The target is S23 ribosomal protein, a bacterial protein.

Target sequence: MSYKKLEIWTLARELSIKVHKMTMTELPAFELYEEGSQIRRSSKSTRSLIVEGYGRREYKQDFIRFLINALASNDESIDHLETLWETQSLKSRKSYDELLQLANHLGMKLNRFIEVVKVKHNQLKEPEQEYFTNIPAIQDQGSSIDQGSSIPDQVSNNKNRESKEYKSEI

Starting binder sequence: MSRSLNIAELDSDEATAFAWALQDQFGIDENLSIDAILSQLRSAIREHFPGVSDDDIERFLSKYRDFLED

The two are predicted to dock like this:
């Protein structure tokens, strides 16, 4: 059993290697010590934070904390990559698109992984139950029909707090 | 918005993450054999989530077995 079997690690490893190569071969020389240095640091941090989180996996809150930090470092890499594109330091559309897609994919998987680690077992989705509804008389035999084939609504403590948008508050 | 977790729809990473959470929750010793770990996970899921189908449990356990095996 090893962290190397986690896809989030495999993606972070791939991103770190491709970012490193991009910063050494596809940027103006000054970027080696500027934005290129920053994206190398953040992408390698994502990778190392996943490894450290794995090492602490038996302590759920520590595991989650390291995964959140890995996600934050991945977001930094995305911002650095966009900066390199927007300043024209990175001119290869192919490299930009490939790295952005990889970083976005990693971010989505990290988010989902964190969500699953946070779930308590009492929050598992239960199979839907169907009941027969009694048409005119009330019967203690439970001859009721209920067509609850919809996904049951779980009691949620934060349903409205989950919708957040950064586009504009006004 | 979060939805309830559907054990049958977990991918390989998610199944592994959830299995670790369950092992911690139910005190399942990680040093047991793979078969023993999966047997204890199966029993714990059946006991605490009786609405989850056996087919869904086995799909979940199969993904975790793939991670645990070499």
């Amino acid at each position: 059993m090893s962290y190397k079997k986690l896809e989030i690690w495999t993606l972070a490893r791939e991103l770190s290697i491709k970012v490193h190569k991009m910063t050494m071969t596809e940027l103006p020389a000054f970027e080696l010590y500027e934005e290129g240095s920053q994206i190398r640091r953040s992408s390698k941090s994502t990778r190392s934070l996943i490894v450290e989180g794995y090492g602490r996996r038996e302590y759920k809150q520590d595991f989650i904390r390291f995964l959140i930090n890995a996600l934050a470092s991945n977001d930094e890499s995305i911002d650095h990559l966009e900066t390199l594109w927007e300043t024209q330091s990175l001119k290869s559309r192919k490299s930009y698109d490939e790295l952005l897609q990889l970083a976005n994919h990693l971010g989505m998987k990290l988010n989902r992984f964190i969500e699953v680690v946070k779930v308590k077992h009492n929050q598992l989705k239960e199979p839907e139950q169907e009941y027969f509804t009694n048409i005119p008389a009330i019967q203690d035999q439970g001859s009721s029909i209920d067509q609850g084939s919809s996904i049951p609504d779980q009691v949620s403590n934060n349903k409205n707090r989950e919708s957040k948008e950064y586009k504009s508050e006004i | 918005m979060s939805r309830s977790l559907n054990i049958a729809e977990l991918d390989s990473d998610e199944a592994t993450a959830f299995a670790w959470a369950l092992q911690d929750q139910f005190g399942i010793d990680e040093n047991l054999s793979i078969d023993a770990i999966l047997s204890q996970l199966r029993s714990a899921i059946r006991e605490h989530f009786p609405g989850v189908s056996d087919d869904d449990i086995e799909r979940f356990l199969s993904k975790y077995r793939d991670f645990l095996e070499d």

All structures and outcomes here were computed by a predictive model, not measured, and real binding may differ.

## Trial 1

Against the starting design, Asn6→Glu, Asp13→Ser and Asp66→Tyr were predicted to leave a poorer binder. The variant could not be placed reliably, so only the old contacts offer clues. Binder Asp13 had rested against target Leu6, Glu7 and Phe113 and hydrogen-bonded to the backbone of Glu7 and Ile8, bonds that a shorter serine might struggle to keep. Binder Asp66 had a backbone hydrogen bond to target Lys5, while Asn6 only grazed the target.

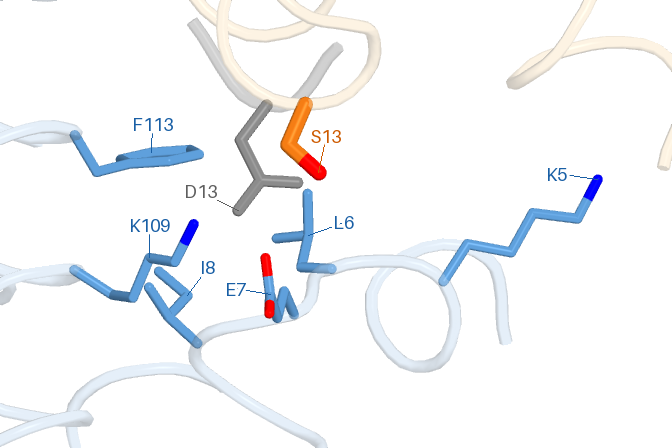
Asp13→Ser in the binder, with the old side chain gray, the new one orange and target residues, including Leu6, Glu7, Ile8 and Phe113, blue. Throughout, dashed lines are the polar contacts of just the one model drawn; the discussion ignores those that don't recur across predictions.

## Trial 2

For predicted binding, Leu5→Met, Leu10→Phe and Trp20→Asp were strongly detrimental, and no dependable complex emerged. Trp20, on the binder's first helix, had lain against target Leu6, Tyr54, Arg57 and Phe63. Trading a broad ring for a small charged group on this largely hydrophobic surface was the likeliest cause. However, binder Leu5 had touched target Val119, and Leu10 lay at the interface's edge, so either could have contributed.

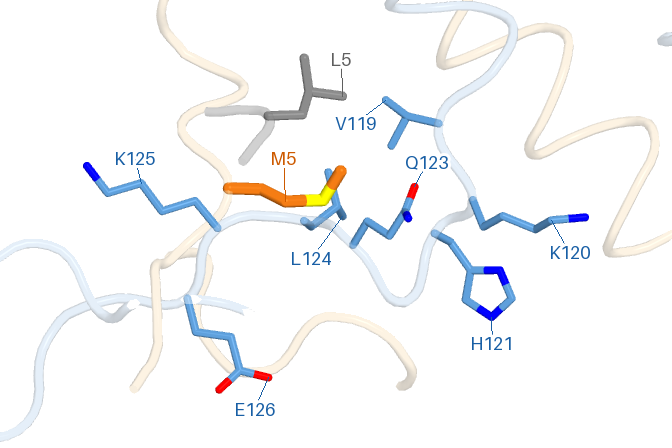
Leu5→Met, overlaid on the earlier pose, near target Val119, Leu124 and Lys125.

## Trial 3

For the Ala17→Phe and Glu69→Trp variant, predicted affinity fell, and its position on the target became uncertain. Binder Ala17 had sat directly against target Phe113, whereas Glu69 only brushed target Lys5. An alanine in contact often marks a spot where two surfaces meet closely, so the phenylalanine may not have had room.

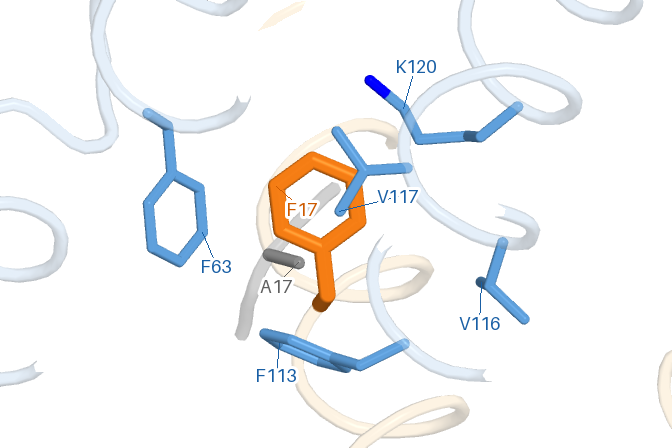
Ala17→Phe near target Phe63, Phe113, Val116 and Val117.

## Trial 4

Arg3→Lys, Glu14→Arg and Phe18→Ile were predicted to make a much poorer binder, with no trustworthy placement. Binder Glu14 had formed a salt bridge with target Arg112, and an arginine there would turn attraction into repulsion. Binder Phe18 had covered target Val116 and Leu124, which a smaller, branched isoleucine might not span. Either loss seems more serious than the conservative change at binder Arg3, which hardly met target Glu115.

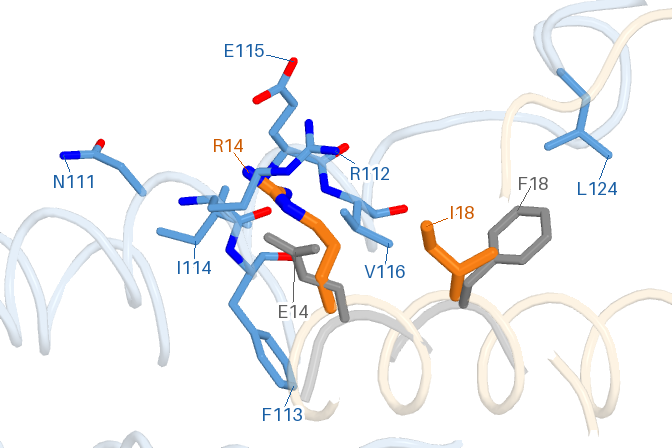
Glu14→Arg and Phe18→Ile, overlaid on the earlier pose, near target Arg112, Val116 and Leu124.

## Trial 5

In the predictions, Arg3→Ile with Phe18→Asp was highly detrimental to binding. Again the binder found no settled position. Aspartate would present a charge to hydrophobic target Val116 and Leu124. Both replacements of binder Phe18 thus pointed to a need for its ring, although each came with a change at Arg3.

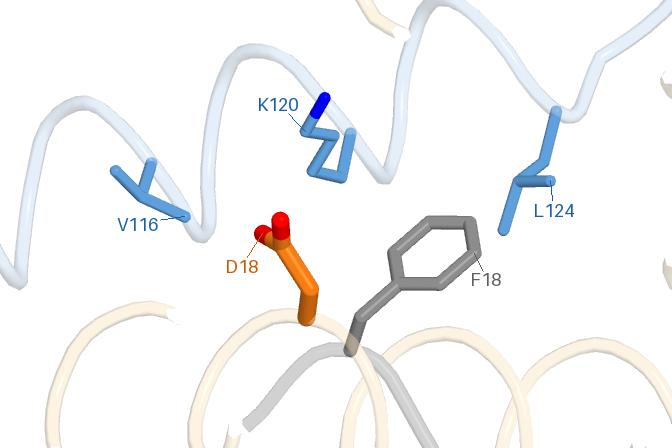
Phe18→Asp near target Val116, Lys120 and Leu124.

## Trial 6

With Ile7→Val and Gln25→Glu, predicted affinity rose sharply, and this variant became the current lead. Binder position 7 made no lasting target contact before or after. On the first helix, Gln25 had simply touched target His121; Glu25 also met Lys120 and hydrogen-bonded to the His121 backbone. A negative charge beside a lysine plausibly helped, though the substitutions were not tested separately.

The binder also shifted. Its Trp20 reached target Phe113 and its Asp24 reached Lys60, while its Leu5 and Phe67 left target Val119 and Met1, respectively.

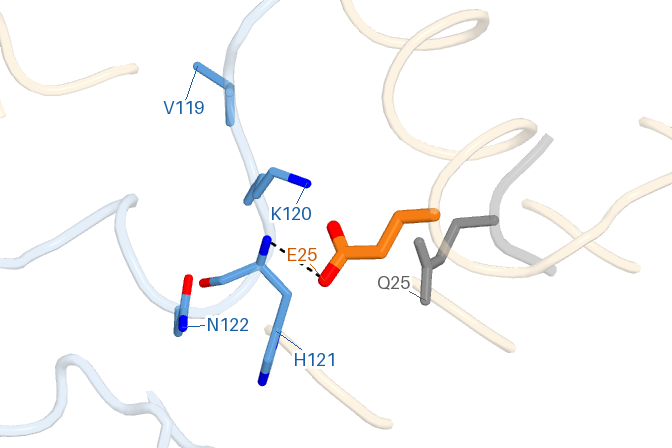
Gln25→Glu beside target Lys120 and His121.

## Trial 7

Against the current lead, Arg3→Ser and Phe49→Tyr were predicted to leave binding essentially unchanged, and neither was kept. Binder Ser3 gave up a faint contact with target Glu115. Binder Phe49 had leaned on target His121 and Leu124, whereas Tyr49 only skimmed Val119 and His121. In the adjusted pose, binder Phe67 regained target Met1, perhaps offsetting that loss. Arg3 appeared dispensable, strengthening the case that Phe18 had mattered earlier.

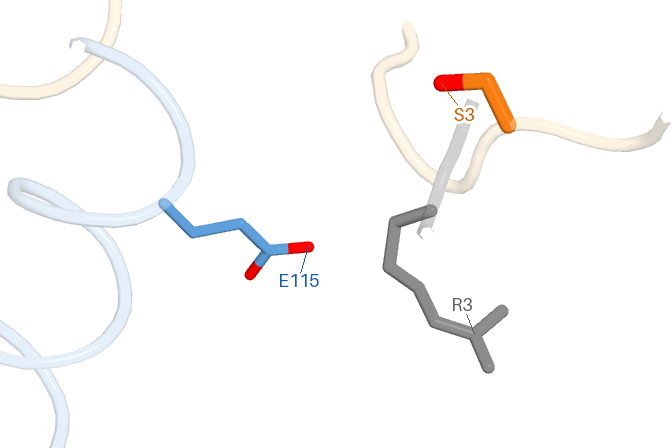
Arg3→Ser near target Glu115.

## Trial 8

For modelled binding, Leu5→Glu, Glu14→Asp and Glu25→Val were severely detrimental, leaving no reliable complex. In the current lead, binder Leu5 touched target Leu124, and binder Glu14 touched Val116. The substitutions put a charge at the first contact and shortened the side chain at the second. Valine's side chain also could not hydrogen-bond to the target His121 backbone. Any of these could account for the decline.

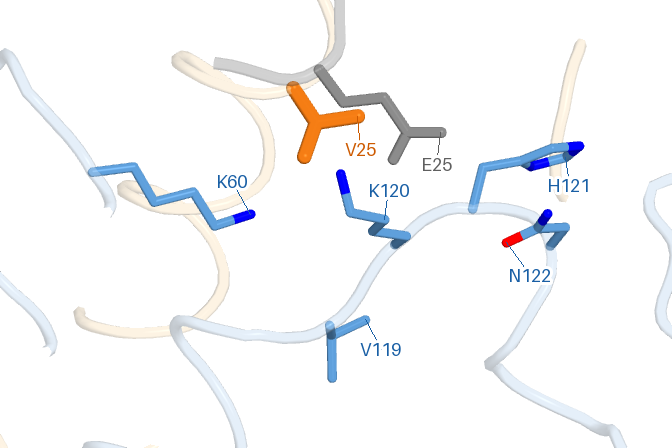
Glu25→Val, overlaid on the earlier pose, near target Lys120 and His121.

## Trial 9

For the Ser2→Gly and Pro50→Asn variant, computed affinity dropped below that of the current lead. Neither binder loop position held a persistent target contact in either design, so direct contacts do not explain the result. Both substitutions can loosen a backbone, which may have mattered. The pose moved, bringing binder Asp11 near the similarly charged target Glu7, and binder Phe67 onto target Met1.

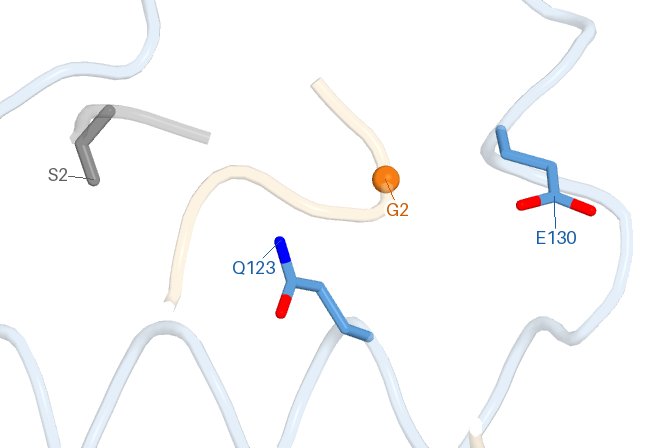
Ser2→Gly, with the old binder overlaid on the new pose, near target Gln123 and Glu130.

## Trial 10

Asp24→Tyr, Gln40→Arg and His48→Tyr were predicted to give a far better binder, and all were carried into the current lead. Binder Asp24 had touched only target Lys60. Tyr24 lay against Arg57, Lys60 and Val117 and hydrogen-bonded to the Arg57 backbone. Tyrosine suits such a site because its ring can cover the hydrocarbon stems of arginine and lysine while its hydroxyl finds a polar partner.

On the binder's second helix, position 48 kept its contact with target His121, and position 40 stayed clear of the target. Tyr24 was therefore the likeliest contributor, though it was not isolated. The gain came despite a shift that put binder Asp11 and Asp13 near negatively charged target Glu7.

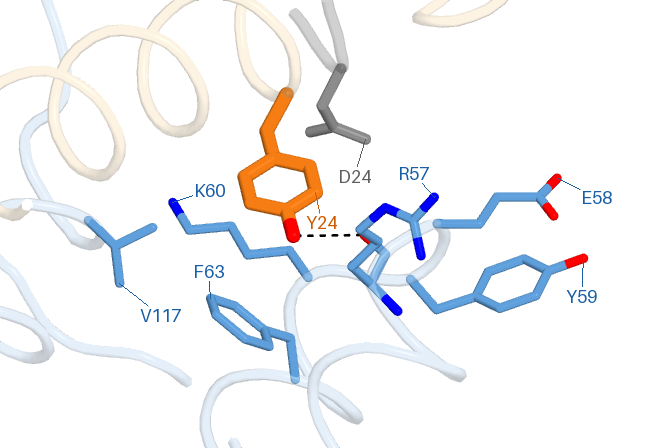
Asp24→Tyr among target Arg57, Lys60 and Val117.

## Trial 11

For predicted binding, Thr16→Trp with Leu68→Tyr was detrimental. Binder Thr16 had scarcely reached target Leu6, but Trp16 spread over Met1, Leu6, Tyr54, Arg57, Phe63 and Phe113. Binder Tyr68 also made firmer contact with target Met1 than leucine had.

Why did a broader interface not help? Much of that surface was already served by binder Trp20, so the rings may have competed. As the binder moved, its Trp20 picked up target Lys60 and Val117, and its Ala17 lost Val117.

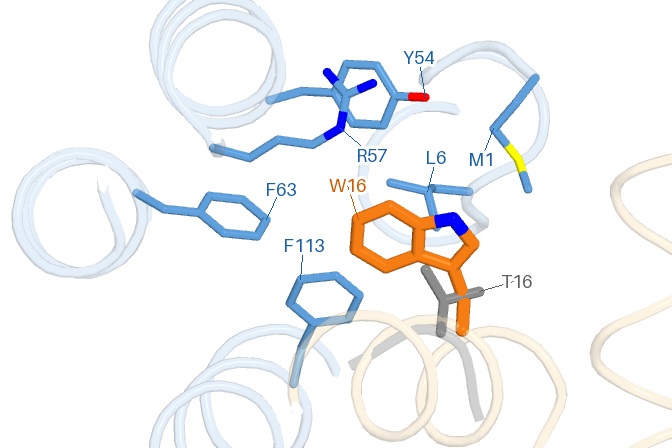
Thr16→Trp against target Leu6, Tyr54, Arg57, Phe63 and Phe113.

## Trial 12

With Ser2→Ala and Glu14→Asn, expected affinity fell steeply, and the model could not settle on a complex. Binder Ser2 had no stable partner, but Glu14 formed a salt bridge with target Arg112 in the current lead. Asparagine is shorter and uncharged. Together with the arginine and aspartate variants, this suggested that position 14 needed both negative charge and reach, although it was never changed alone.

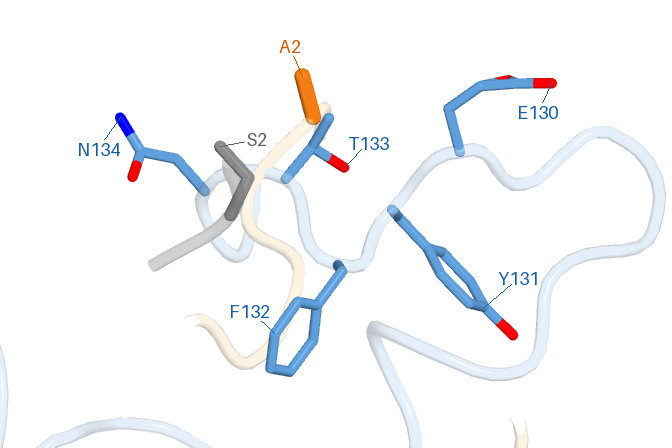
Ser2→Ala, overlaid on the earlier pose, near target Glu130, Tyr131 and Phe132.

## Trial 13

Against the current lead, Ser2→Asn, Ala17→Met and Phe49→Leu were predicted to leave a much weaker binder, whose placement was unresolved. Binder Ala17 had nestled among target Phe113, Val116 and Val117, where methionine, like phenylalanine before it, was probably too large. Binder Phe49 had touched target Leu124, but the earlier tyrosine variant lost that contact at no evident cost, making it a weaker suspect.

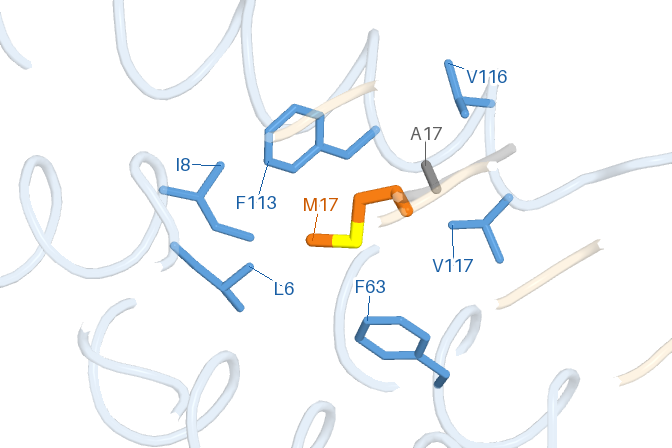
Ala17→Met among target Phe113, Val116 and Val117.

## Trial 14

Asp13→Thr, Glu30→Arg and Tyr48→Glu proved detrimental to modelled binding. Binder Thr13 hydrogen-bonded to target Glu7 and touched Lys109 and Phe113, but lost aspartate's bonds to the Glu7 and Ile8 backbone. Binder Arg30 replaced a salt bridge to target Arg57 with a like-charge pairing. Binder Glu48 gained a hydrogen bond to target His121, while Glu25 lost one to that residue as the pose shifted. The losses apparently outweighed both the new bonds and the relief of repulsion near target Glu7.

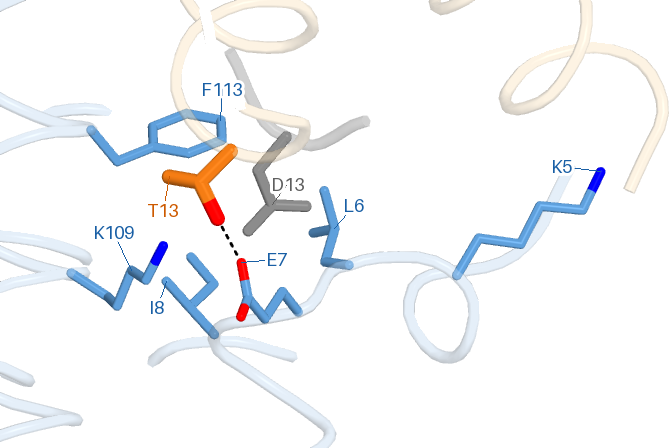
Asp13→Thr near target Glu7, Ile8, Lys109 and Phe113.

## Trial 15

For the Ala17→Ile, Glu25→Gln and Tyr48→Lys variant, predicted affinity plunged, and no credible arrangement was found. Isoleucine again added bulk where binder Ala17 fitted against target Phe113, Val116 and Val117. Gln25 removed the charge beside target Lys120 and His121, and Lys48 replaced a ring that had rested on His121. The result agreed with earlier hints about positions 17 and 25 without separating their effects.

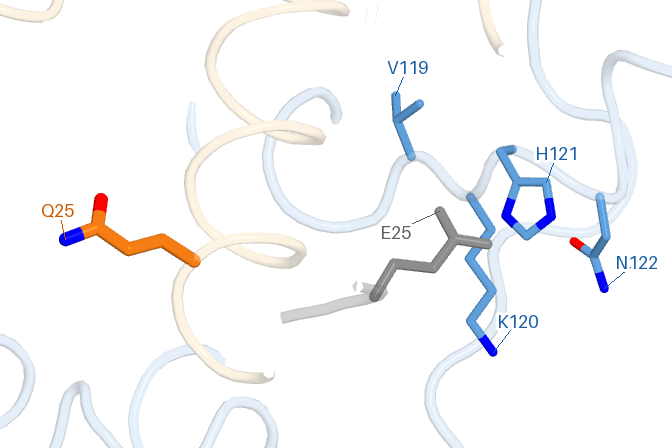
Glu25→Gln, overlaid on the earlier pose, beside target Lys120 and His121.

## Trial 16

Ser4→Ala and Tyr24→Ile were predicted to produce a far poorer binder than the current lead. Binder position 4 lost only a glancing contact with target Arg112. Ile24, however, touched just target Glu58, giving up tyrosine's hydrogen bond and its contacts with Arg57, Lys60 and Val117. In the altered pose, binder Glu25 left target His121 for a salt bridge with Lys60, and binder Ala17 lost Val117. Tyr24 thus seemed to hold its neighbours in place, which hydrophobicity alone did not achieve.

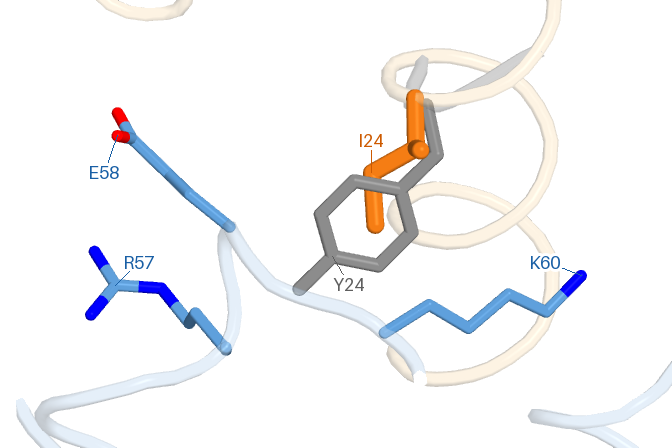
Tyr24→Ile, with the old binder overlaid on the new pose, near target Arg57, Glu58 and Lys60.

## The best design

The best design came from trial 10 and carried Ile7→Val, Asp24→Tyr, Gln25→Glu, Gln40→Arg and His48→Tyr. It was predicted to bind far better than the start, with a confidently modelled interface.

Final binder sequence: MSRSLNVAELDSDEATAFAWALQYEFGIDENLSIDAILSRLRSAIREYFPGVSDDDIERFLSKYRDFLED

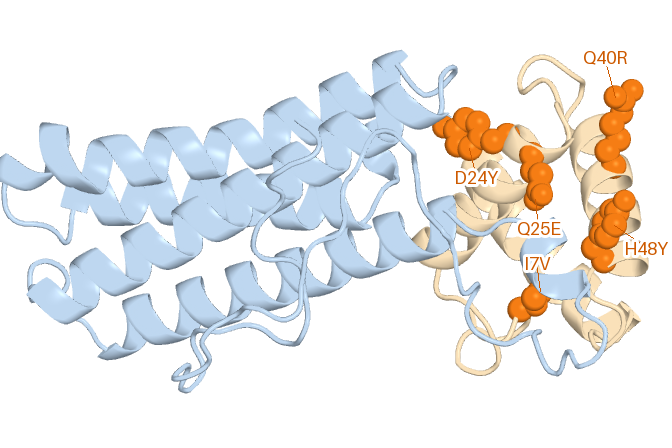
The final complex, with the target pale blue, the binder pale orange and side chains that differ from the start shown as orange spheres.

## What the target wants

Because substitutions always came in groups, preferences at single positions are inferences. The predictions favor an interface carried by the binder's first helix. Its core has a small alanine at 17 against target Phe113, Val116 and Val117, a tryptophan at 20 against Tyr54, Arg57, Phe63 and Phe113, and a tyrosine at 24 against Arg57, Lys60 and Val117. Binder Phe18 also seems worth keeping, although its contacts were clearer in the starting design.

Around this core, the predictions favor acidic binder residues: Asp13 for the target's Glu7 and Ile8 backbone, Glu14 for Arg112, Glu25 for Lys120 and His121, and Glu30 for Arg57. Binder Tyr48 adds contact with target His121, and binder Phe67 with target Met1, Lys5 and Leu6.

They disfavor enlarging binder position 17, crowding Trp20 with another large ring, replacing the rings at 18, 20 or 24 with acidic or aliphatic side chains, and shortening, neutralizing or reversing those acidic residues.